The target was a BadF/BadG/BcrA/BcrD ATPase family protein from Prevotellaceae.

Target sequence: MILIADSGSTKTDWCLCHADGSVTCVVTQGINPFHQDETRISAILAEELIPQLRHTDVRQVFFYGSGCRDEQCTRMHDLLYRAFPHAAEIVVDSDLMGAARALCGHKAGMACILGTGANSCLYDGDAITQNTPPMGYILGDEGSGAVLGKLLVSAIVKGHLSETVKADFYVSTGLTPADIVRKVYREPMPNRFLASLSPFVHRHLADRDIRKLVAENFRSFFRLNLEHYRRKDLCVHAVGSIAYYYREVLEAVALEEGYRMGKIEKSPMERLVAFHREAGER

Starting minibinder sequence: GRKYIYFESFDADGYRAEAEIYRFPNDSDDPDLFNYKAYVSFYDSDGNEFESREFAGSNMTEDEFLDFYLDVIVDKLFDYIMYVRDVE

Structure prediction before any mutation:
Amino acid sequence: MILIADSGSTKTDWCLCHADGSVTCVVTQGINPFHQDETRISAILAEELIPQLRHTDVRQVFFYGSGCRDEQCTRMHDLLYRAFPHAAEIVVDSDLMGAARALCGHKAGMACILGTGANSCLYDGDAITQNTPPMGYILGDEGSGAVLGKLLVSAIVKGHLSETVKADFYVSTGLTPADIVRKVYREPMPNRFLASLSPFVHRHLADRDIRKLVAENFRSFFRLNLEHYRRKDLCVHAVGSIAYYYREVLEAVALEEGYRMGKIEKSPMERLVAFHREAGER
Amino acid sequence: GRKYIYFESFDADGYRAEAEIYRFPNDSDDPDLFNYKAYVSFYDSDGNEFESREFAGSNMTEDEFLDFYLDVIVDKLFDYIMYVRDVE
């Protein structure tokens, strides 16, 4: 059986691929080897993951997580080996490599993650050759849900949206400007809060000024992150909730900026399952 | 006995998630780490429950568990809202 993981900062999605083609998918807390010691990661695997797996005959493990490069890949590999000592193969790689493999397979392209945060790479069909640093929602993360939420709040507070949209925001969220400041500066995970405003933005997508915010967010993503790769000849592929649910605007902006969009998926997992099954069949 | 309980609610575009969150001591002597269980109900804009879920986390700070919970909740609500819009 093949076990595939897509680990973000706050959750890890796991898929166990059975020989008959069926898939069992489960969720655990996020695994972050920069902030969690071996005892803590081992506890997540033993107490959250393994009880949800009905069968322990895991032969291959493919773990795609943030910060999994160099020494941290080795640490994570060893922890996975202890949890699955009969696995014949354990591979640890970055979440961005997971996106590249899911979207591009063995073909060259650009792979992007557009969810709460943003990231991108130039991929040659085997390896990531370039990666513009995203820098988080304060300094970068253009194209992300967090930056979209930041743009929305700014536009509402500074009077750049209609009274109808502004009133609906305050009524539907129940937030005051003071609540927003508190959630961003005094509560944990301000990026999650800002990204959570995306359903509101989507509901108002027919509003011209709202659509302009979404377009501006994506345009800055192309101009500040993808232009550095100098490969407009390659397809741009994307995964993540922002890419998926705003894909009509994303495609329009890509065309305006001279790019051709390829695959746009909500999650890389289905294509990762296919990718690793194809490799295992050989 | 019964351990600490949070009641949390989260709105996204008129849709709501409501959670009862239980916190348990664990075997660790670290005062910031606990085990958690959350029972979450999801409601549409008319107040009808469309789903319920259980979440668990072990050896987490409160901030770590709430961030995990919020990430899962945001994704679920967004998916459902988009499903409803596609049907309409």
């Amino acid at each position: 059986m093949i076990l595939i993981a897509d680990s973000g900062s706050t959750k890890t999605d796991w898929c166990l691929c059975h020989a008959d083609g069926s898939v069992t998918c489960v969720v655990t807390q996020g695994i972050n080897p920069f902030h969690q010691d071996e005892t803590r990661i081992s506890a997540i695997l033993a107490e959250e993951l393994i009880p949800q797996l009905r069968h322990t005959d895991v032969r291959q493990v493919f773990f795609y997580g943030s910060g999994c490069r160099d020494e941290q890949c080795t640490r994570m590999h060893d922890l996975l080996y202890r949890a699955f000592p009969h696995a014949a193969e354990i591979v640890v790689d970055s979440d961005l490599m997971g996106a590249a493999r899911a979207l591009c397979g063995h073909k060259a392209g650009m792979a992007c993650i557009l969810g709460t945060g943003a990231n991108s790479c130039l991929y040659d069909g085997d390896a990531i050759t370039q990666n513009t640093p995203p820098m988080g929602y304060i300094l970068g993360d253009e194209g992300s849900g967090a930056v979209l939420g930041k743009l929305l709040v700014s536009a509402i507070v500074k009077g750049h949206l209609s009274e109808t949209v502004k009133a609906d925001f305050y009524v539907s969220t129940g937030l005051t400007p003071a609540d927003i400041v508190r959630k961003v500066y005094r509560e944990p995970m301000p990026n999650r809060f800002l990204a959570s405003l995306s359903p509101f933005v989507h509901r108002h997508l027919a509003d011209r000024d709202i659509r302009k915010l979404v377009a501006e967010n994506f345009r800055s993503f192309f101009r500040l992150n993808l232009e550095h790769y100098r490969r407009k000849d390659l397809c741009v592929h994307a995964v993540g909730s922002i890419a998926y649910y705003y894909r009509e605007v994303l495609e329009a902006v890509a065309l305006e900026e001279g790019y051709r969009m390829g695959k746009i998926e909500k999650s890389p997992m289905e294509r990762l399952v296919a990718f690793h099954r194809e490799a295992g069949e050989r | 006995g019964r351990k600490y309980i949070y009641f949390e609610s989260f709105d996204a575009d008129g849709y709501r998630a409501e959670a009862e969150i239980y916190r348990f001591p664990n075997d660790s002597d670290d005062p910031d780490l606990f085990n958690y269980k959350a029972y979450v109900s999801f409601y549409d804009s008319d107040g009808n429950e469309f789903e319920s879920r259980e979440f668990a986390g072990s050896n987490m700070t409160e901030d770590e568990f709430l961030d995990f919970y919020l990430d899962v909740i945001v994704d679920k609500l967004f998916d459902y809202i988009m499903y409803v819009r596609d049907v309409e």

All structures and binding effects described here were inferred by computation, and none was observed experimentally.

The first round changed the binder's aspartate 71 to phenylalanine and methionine 82 to threonine, and the pair underperformed the starting design in silico. Both positions lay on the binder's first helix. Asp71 had made a hydrogen bond to the target's Thr10 and a salt bridge to Arg192, while Met82 had rested against His202 and Tyr245. The variant could not be placed reliably on the target, so its contacts were unknown, and neither substitution could be singled out.

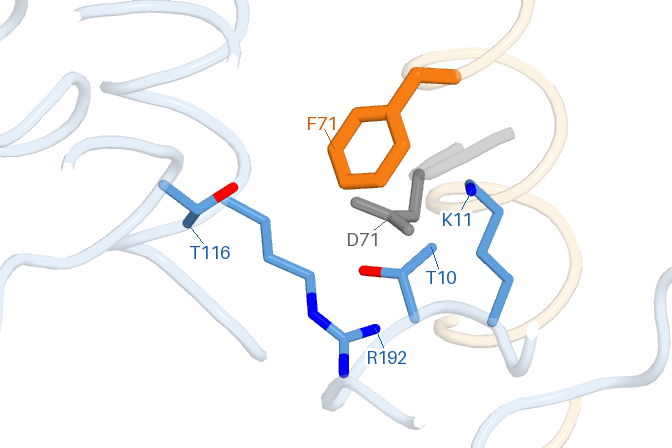
Aspartate 71 to phenylalanine beside the target's Thr10, Lys11 and Arg192, with the old side chain in gray, the new one in orange and target residues in blue. These views use one predicted model apiece and draw its polar contacts as dashes; the discussion ignores those that don't recur across predictions.

Changing methionine 82 to tryptophan, alone, left predicted binding about the same. The indole kept contact with the target's Tyr245 but not His202. Elsewhere, the binder's Asp75 lost its salt bridge to Lys266, and Asp79 its hydrogen bond to Tyr245. The site apparently accommodated a large ring without rewarding it, and methionine was retained.

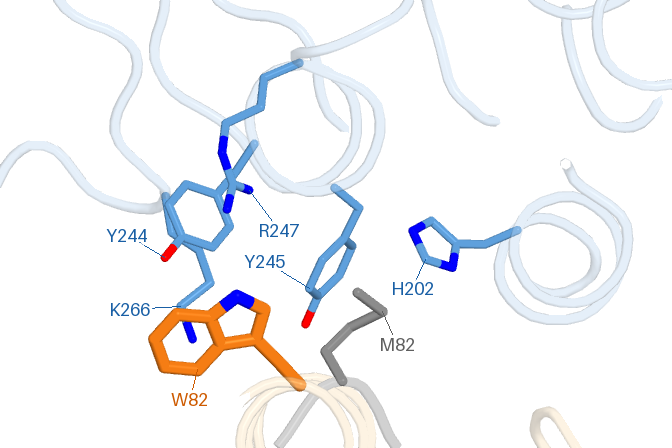
Methionine 82 to tryptophan, with the target's His202, Tyr244 and Tyr245.

The next round took valine 74 to methionine, which was predicted to improve binding. From the middle of the helix, valine had touched only the target's Ser196, whereas methionine reached Arg192 and Ala195. A longer, flexible nonpolar chain can lie along the hydrocarbon portion of an arginine, which may explain the gain despite the loss of the bridge from the binder's Asp75 to Lys266. This became the best design so far.

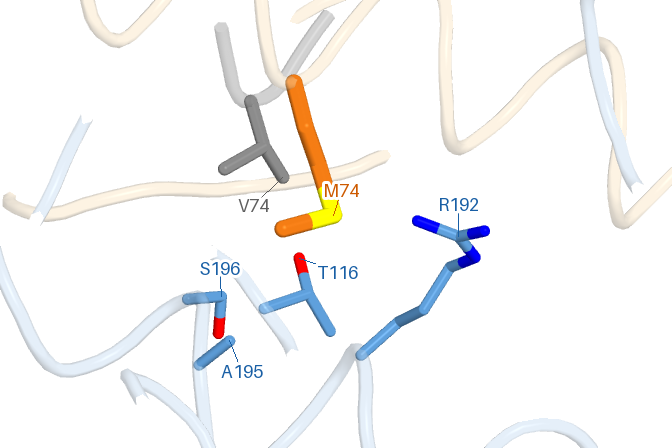
Valine 74 to methionine, with the target's Arg192, Ala195 and Ser196.

With Met74 in place, the binder's aspartate 13 was changed to leucine, and the prediction was essentially unmoved. This loop residue had contacted the target's Pro199 and Phe200 and formed a salt bridge with Arg203. Leucine still touched Pro199 and Arg203 but gave up Phe200 and the bridge. The binder's Arg85 also lost a hydrogen bond to the Pro199 backbone, while escaping the nearby positive charge of Arg203. These effects may have offset one another, and aspartate stayed.

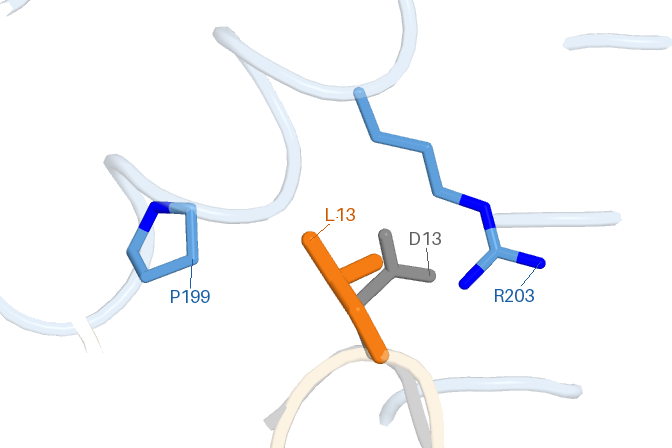
Aspartate 13 to leucine near the target's Pro199 and Arg203, with the old binder superimposed on the new pose.

Substituting arginine 85 to glutamine gave a large predicted gain. Near the end of the helix, arginine had formed hydrogen bonds with the target's His202 and the Pro199 backbone, but had held its positive charge close to Arg203. Glutamine preserved both bonds and added one to the Arg203 backbone. The likely advantage was that a neutral amide removed the repulsion while still serving the polar partners. The binder's Ser58, Val72 and Tyr83 also gained contacts, although Asp67 and Ile81 lost some. Gln85 joined Met74 in the best design so far.

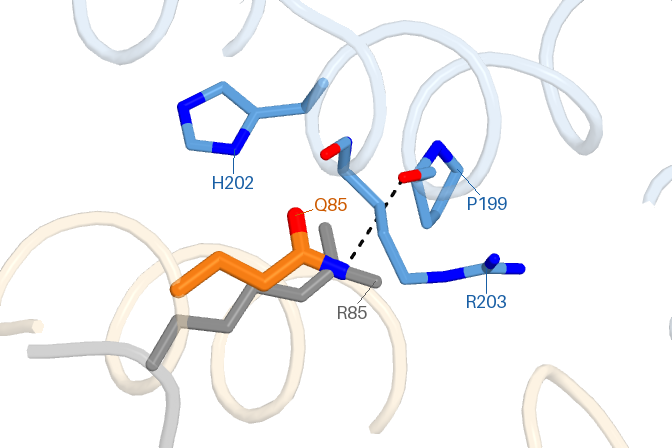
Arginine 85 to glutamine, with the target's Pro199, His202 and Arg203.

The following round combined alanine 56 to valine with aspartate 86 to proline, and it came out far behind in the prediction. Position 56, on the binder's fourth strand, only grazed the target's Glu48 in either form. Asp86 had touched Tyr245 and formed a salt bridge with Arg247, whereas proline made no lasting contact. Proline also lacks a backbone amide hydrogen and could have disturbed the end of the helix. The contacts pointed toward position 86, but the pairing left the cause unresolved. Neither substitution was kept.

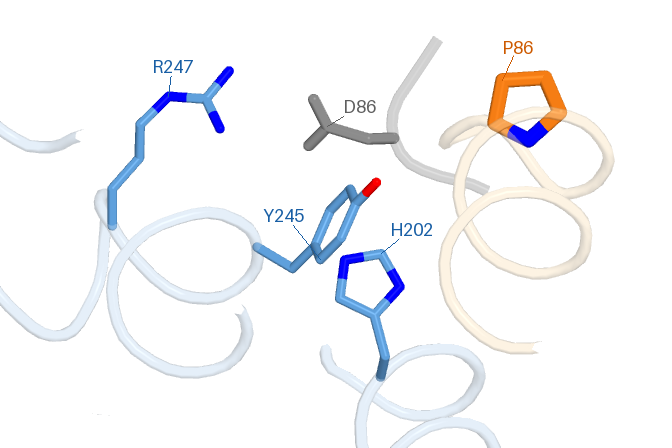
Aspartate 86 to proline, with the target's His202, Tyr245 and Arg247.

Changing glutamine 85 to tryptophan together with aspartate 86 to threonine made the binder much less likely to bind, by the model. Tryptophan lay against the target's Arg203 but reproduced none of glutamine's hydrogen bonds. Threonine still touched Tyr245 but had no charge to offer Arg247, and the binder's Asp79 lost a hydrogen bond to Tyr245. Stripping so much polar pairing from one region plausibly caused the loss, though the share of each substitution was unknown. Both were discarded.

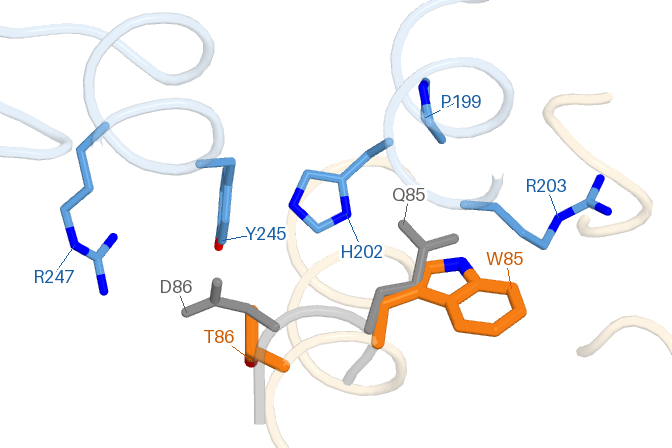
Glutamine 85 to tryptophan and aspartate 86 to threonine, with the target's Pro199, His202, Arg203, Tyr245 and Arg247.

Alanine 56 to lysine and aspartate 71 to leucine were then introduced together, and they were predicted to impair binding. Lysine, like alanine, had only marginal contact with the target's Glu48. Leucine touched Thr10, Met189 and Arg192 but lacked aspartate's hydrogen bond to Thr10 and its contact with Lys11. The binder's Asp75 also lost a salt bridge to Lys11. As in the first round, a nonpolar residue at position 71 accompanied a loss, which suggested a preference for an acid without isolating it. The pair was dropped.

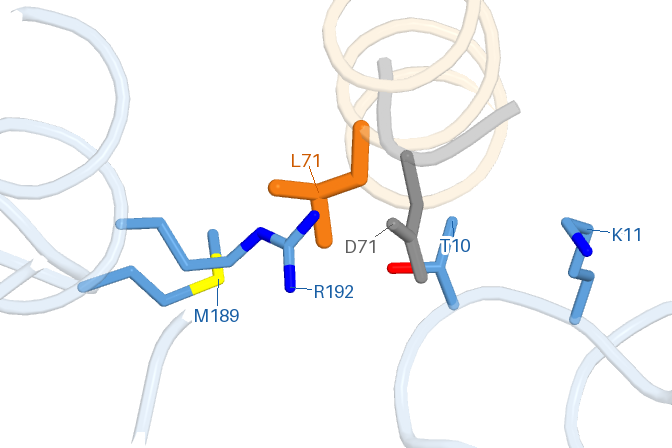
Aspartate 71 to leucine, with the target's Thr10, Lys11, Met189 and Arg192.

A round changing glycine 57 to tyrosine produced a large predicted loss. This glycine on the fourth strand had scarcely met the target's Glu48, and tyrosine made fuller contact with it. However, the neighbouring binder residue, Ser58, lost its backbone hydrogen bond to Glu48 and its contacts with both Glu47 and Glu48. The bulky ring probably displaced the strand from its close approach to the target, and glycine was retained.

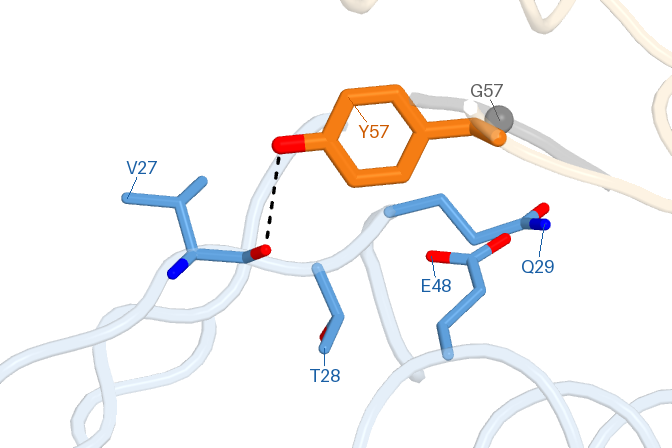
Glycine 57 to tyrosine, with the target's Val27, Thr28, Gln29 and Glu48.

On the same strand, asparagine 59 to glutamate underperformed the best design so far in silico. Asparagine had formed a hydrogen bond with the target's Glu47, and glutamate instead put a negative charge beside that carboxylate. Trading a hydrogen bond for repulsion was the simplest explanation, so the neutral amide stayed.

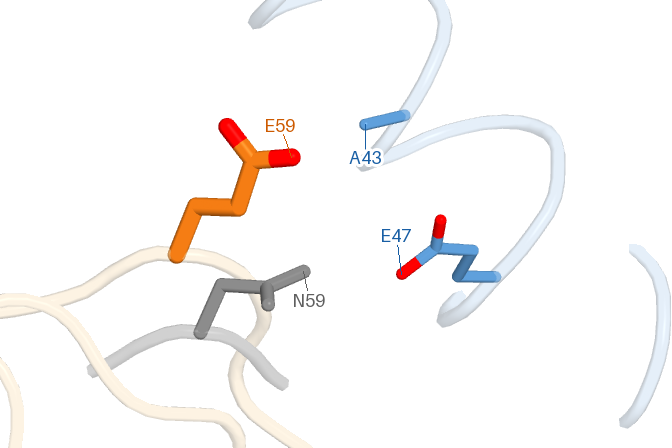
Asparagine 59 to glutamate, with the target's Ala43 and Glu47.

The next round changed the binder's aspartate 13 to glutamate and aspartate 86 to glutamate, and the pair came out ahead in the prediction. Each substitution kept the charge and added one methylene group. In the best design so far, Asp13 had made only its salt bridge to the target's Arg203, while Glu13 kept this and also reached Pro199 and Phe200. Glu86 held the bridge to Arg247 but no longer touched Tyr245, and Gln85 lost its bond to the Arg203 backbone. Longer acids may have met the two arginines more comfortably, though neither could be credited separately. Both were carried forward.

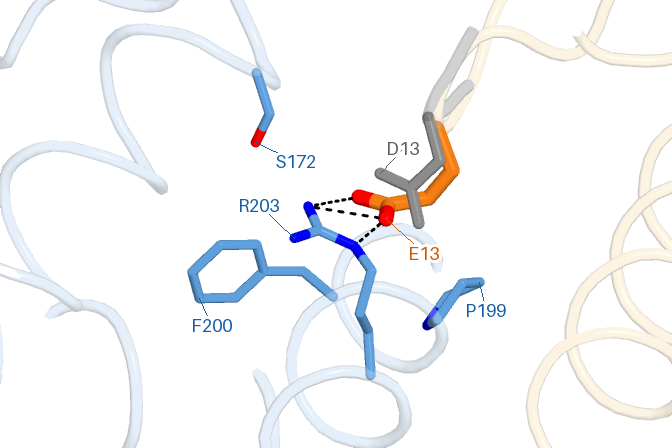
Aspartate 13 to glutamate, with the target's Pro199, Phe200 and Arg203.

Taking the new glutamate 86 to tyrosine resulted in a predicted loss. The ring rested against the target's Tyr245, but the salt bridge to Arg247 disappeared. This single substitution supported the inference that position 86 needed a negative charge, in agreement with the paired rounds containing proline and threonine. Glutamate remained.

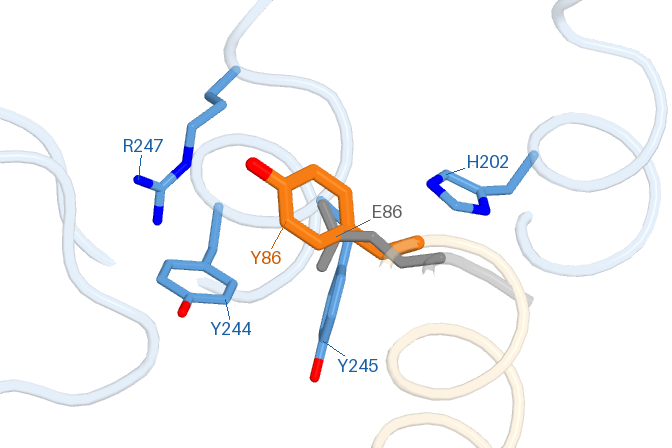
Glutamate 86 to tyrosine, with the target's His202, Tyr245 and Arg247.

The binder's glutamate 13 to tyrosine, combined with aspartate 71 to glutamate, came out about level in the prediction. Tyrosine gave up the salt bridge to the target's Arg203 but kept Pro199 and Phe200, reached Ser172 and Thr173, and formed a hydrogen bond with the Ser196 backbone. Glu71 still touched Thr10 and Lys11, exchanging the hydrogen bond to Thr10 for a salt bridge to Arg192. Each may have been an even trade, or one may have masked the other. Neither was adopted.

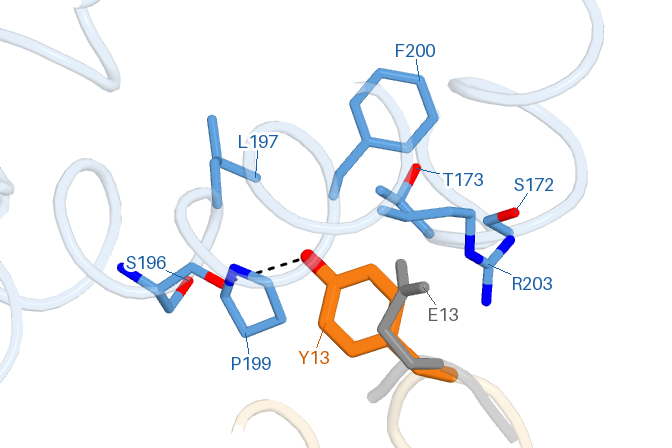
Glutamate 13 to tyrosine, with the target's Ser172, Thr173, Ser196, Pro199, Phe200 and Arg203.

Changing phenylalanine 68 to threonine was predicted to impair binding severely. From the binder's helix, the ring had spanned the target's strand residues Lys11, Val27, Thr28 and Gln29, of which threonine reached only Gln29. The binder's Asp67 also lost its hydrogen bond and salt bridge to Arg192, although Asp71 gained a bridge to that residue. A small polar side chain probably could not cover this broad surface, and phenylalanine was kept.

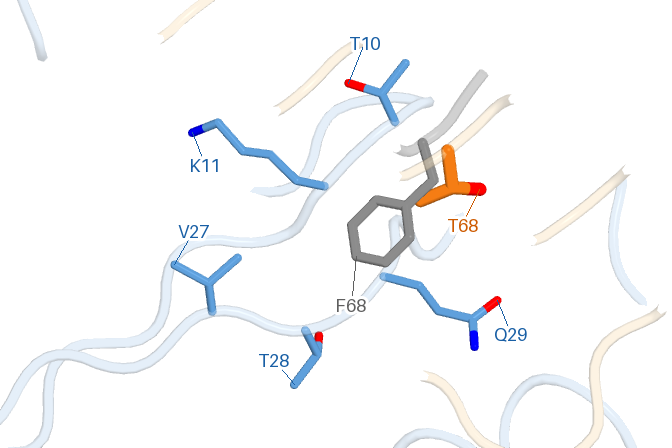
Phenylalanine 68 to threonine, with the target's Lys11, Val27, Thr28 and Gln29.

With glutamine 85 changed to glycine, the design was less likely to bind, by the model. Glycine only brushed the target's His202, forfeiting the hydrogen bonds to that residue and the Pro199 backbone, as well as the contact with Arg203. It may also have loosened the helix. Together with the arginine and tryptophan variants, this suggested that position 85 needed hydrogen bonding as well as freedom from positive charge. Glutamine stayed.

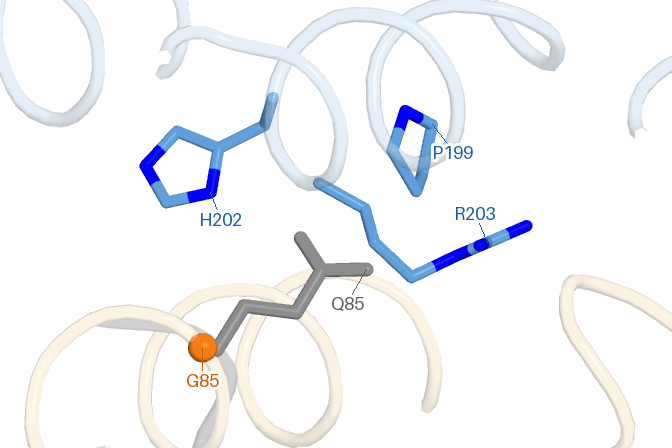
Glutamine 85 to glycine, with the target's Pro199, His202 and Arg203.

The best design overall carried aspartate 13 to glutamate, valine 74 to methionine, arginine 85 to glutamine and aspartate 86 to glutamate. It far outperformed the starting design in silico, and its interface was modelled with confidence.

Final sequence: GRKYIYFESFDAEGYRAEAEIYRFPNDSDDPDLFNYKAYVSFYDSDGNEFESREFAGSNMTEDEFLDFYLDVIMDKLFDYIMYVQEVE

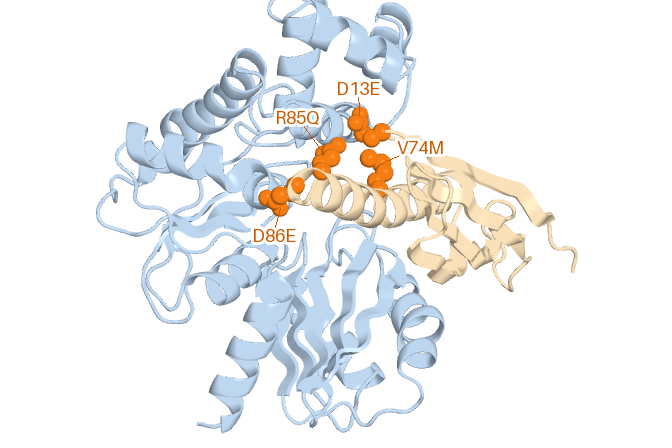
The whole final complex, with the target in pale blue, the binder in pale orange and the side chains that differ from the start as orange spheres.

Against this target, the predictions favored a binder helix anchored by a broad aromatic side chain at position 68, over the target's Val27 to Gln29, and a long nonpolar one at 74, against Arg192. Near the helix end, they favored a neutral amide at 85 for His202 and the Pro199 backbone, and an acid at 86 for Arg247. An acid at 71, beside Thr10 and Lys11, also seemed preferred, although only paired substitutions supported this. Positions 13 and 82 were more tolerant, with glutamate and methionine retained. The binder's Glu64, Asp67, Asp75 and Asp79 paired with the target's Arg40, Arg192, Lys11 and Lys266, respectively, but were never varied.

On the binder's strand, the predictions favored glycine at 57, leaving room for Ser58 to form backbone hydrogen bonds, and a neutral hydrogen-bonding side chain at 59. They disfavored bulk at 57, a small residue at 68, loss of the polar partners at 85 and 86, and like charges facing each other, whether a base beside the target's Arg203 or an acid beside its Glu47.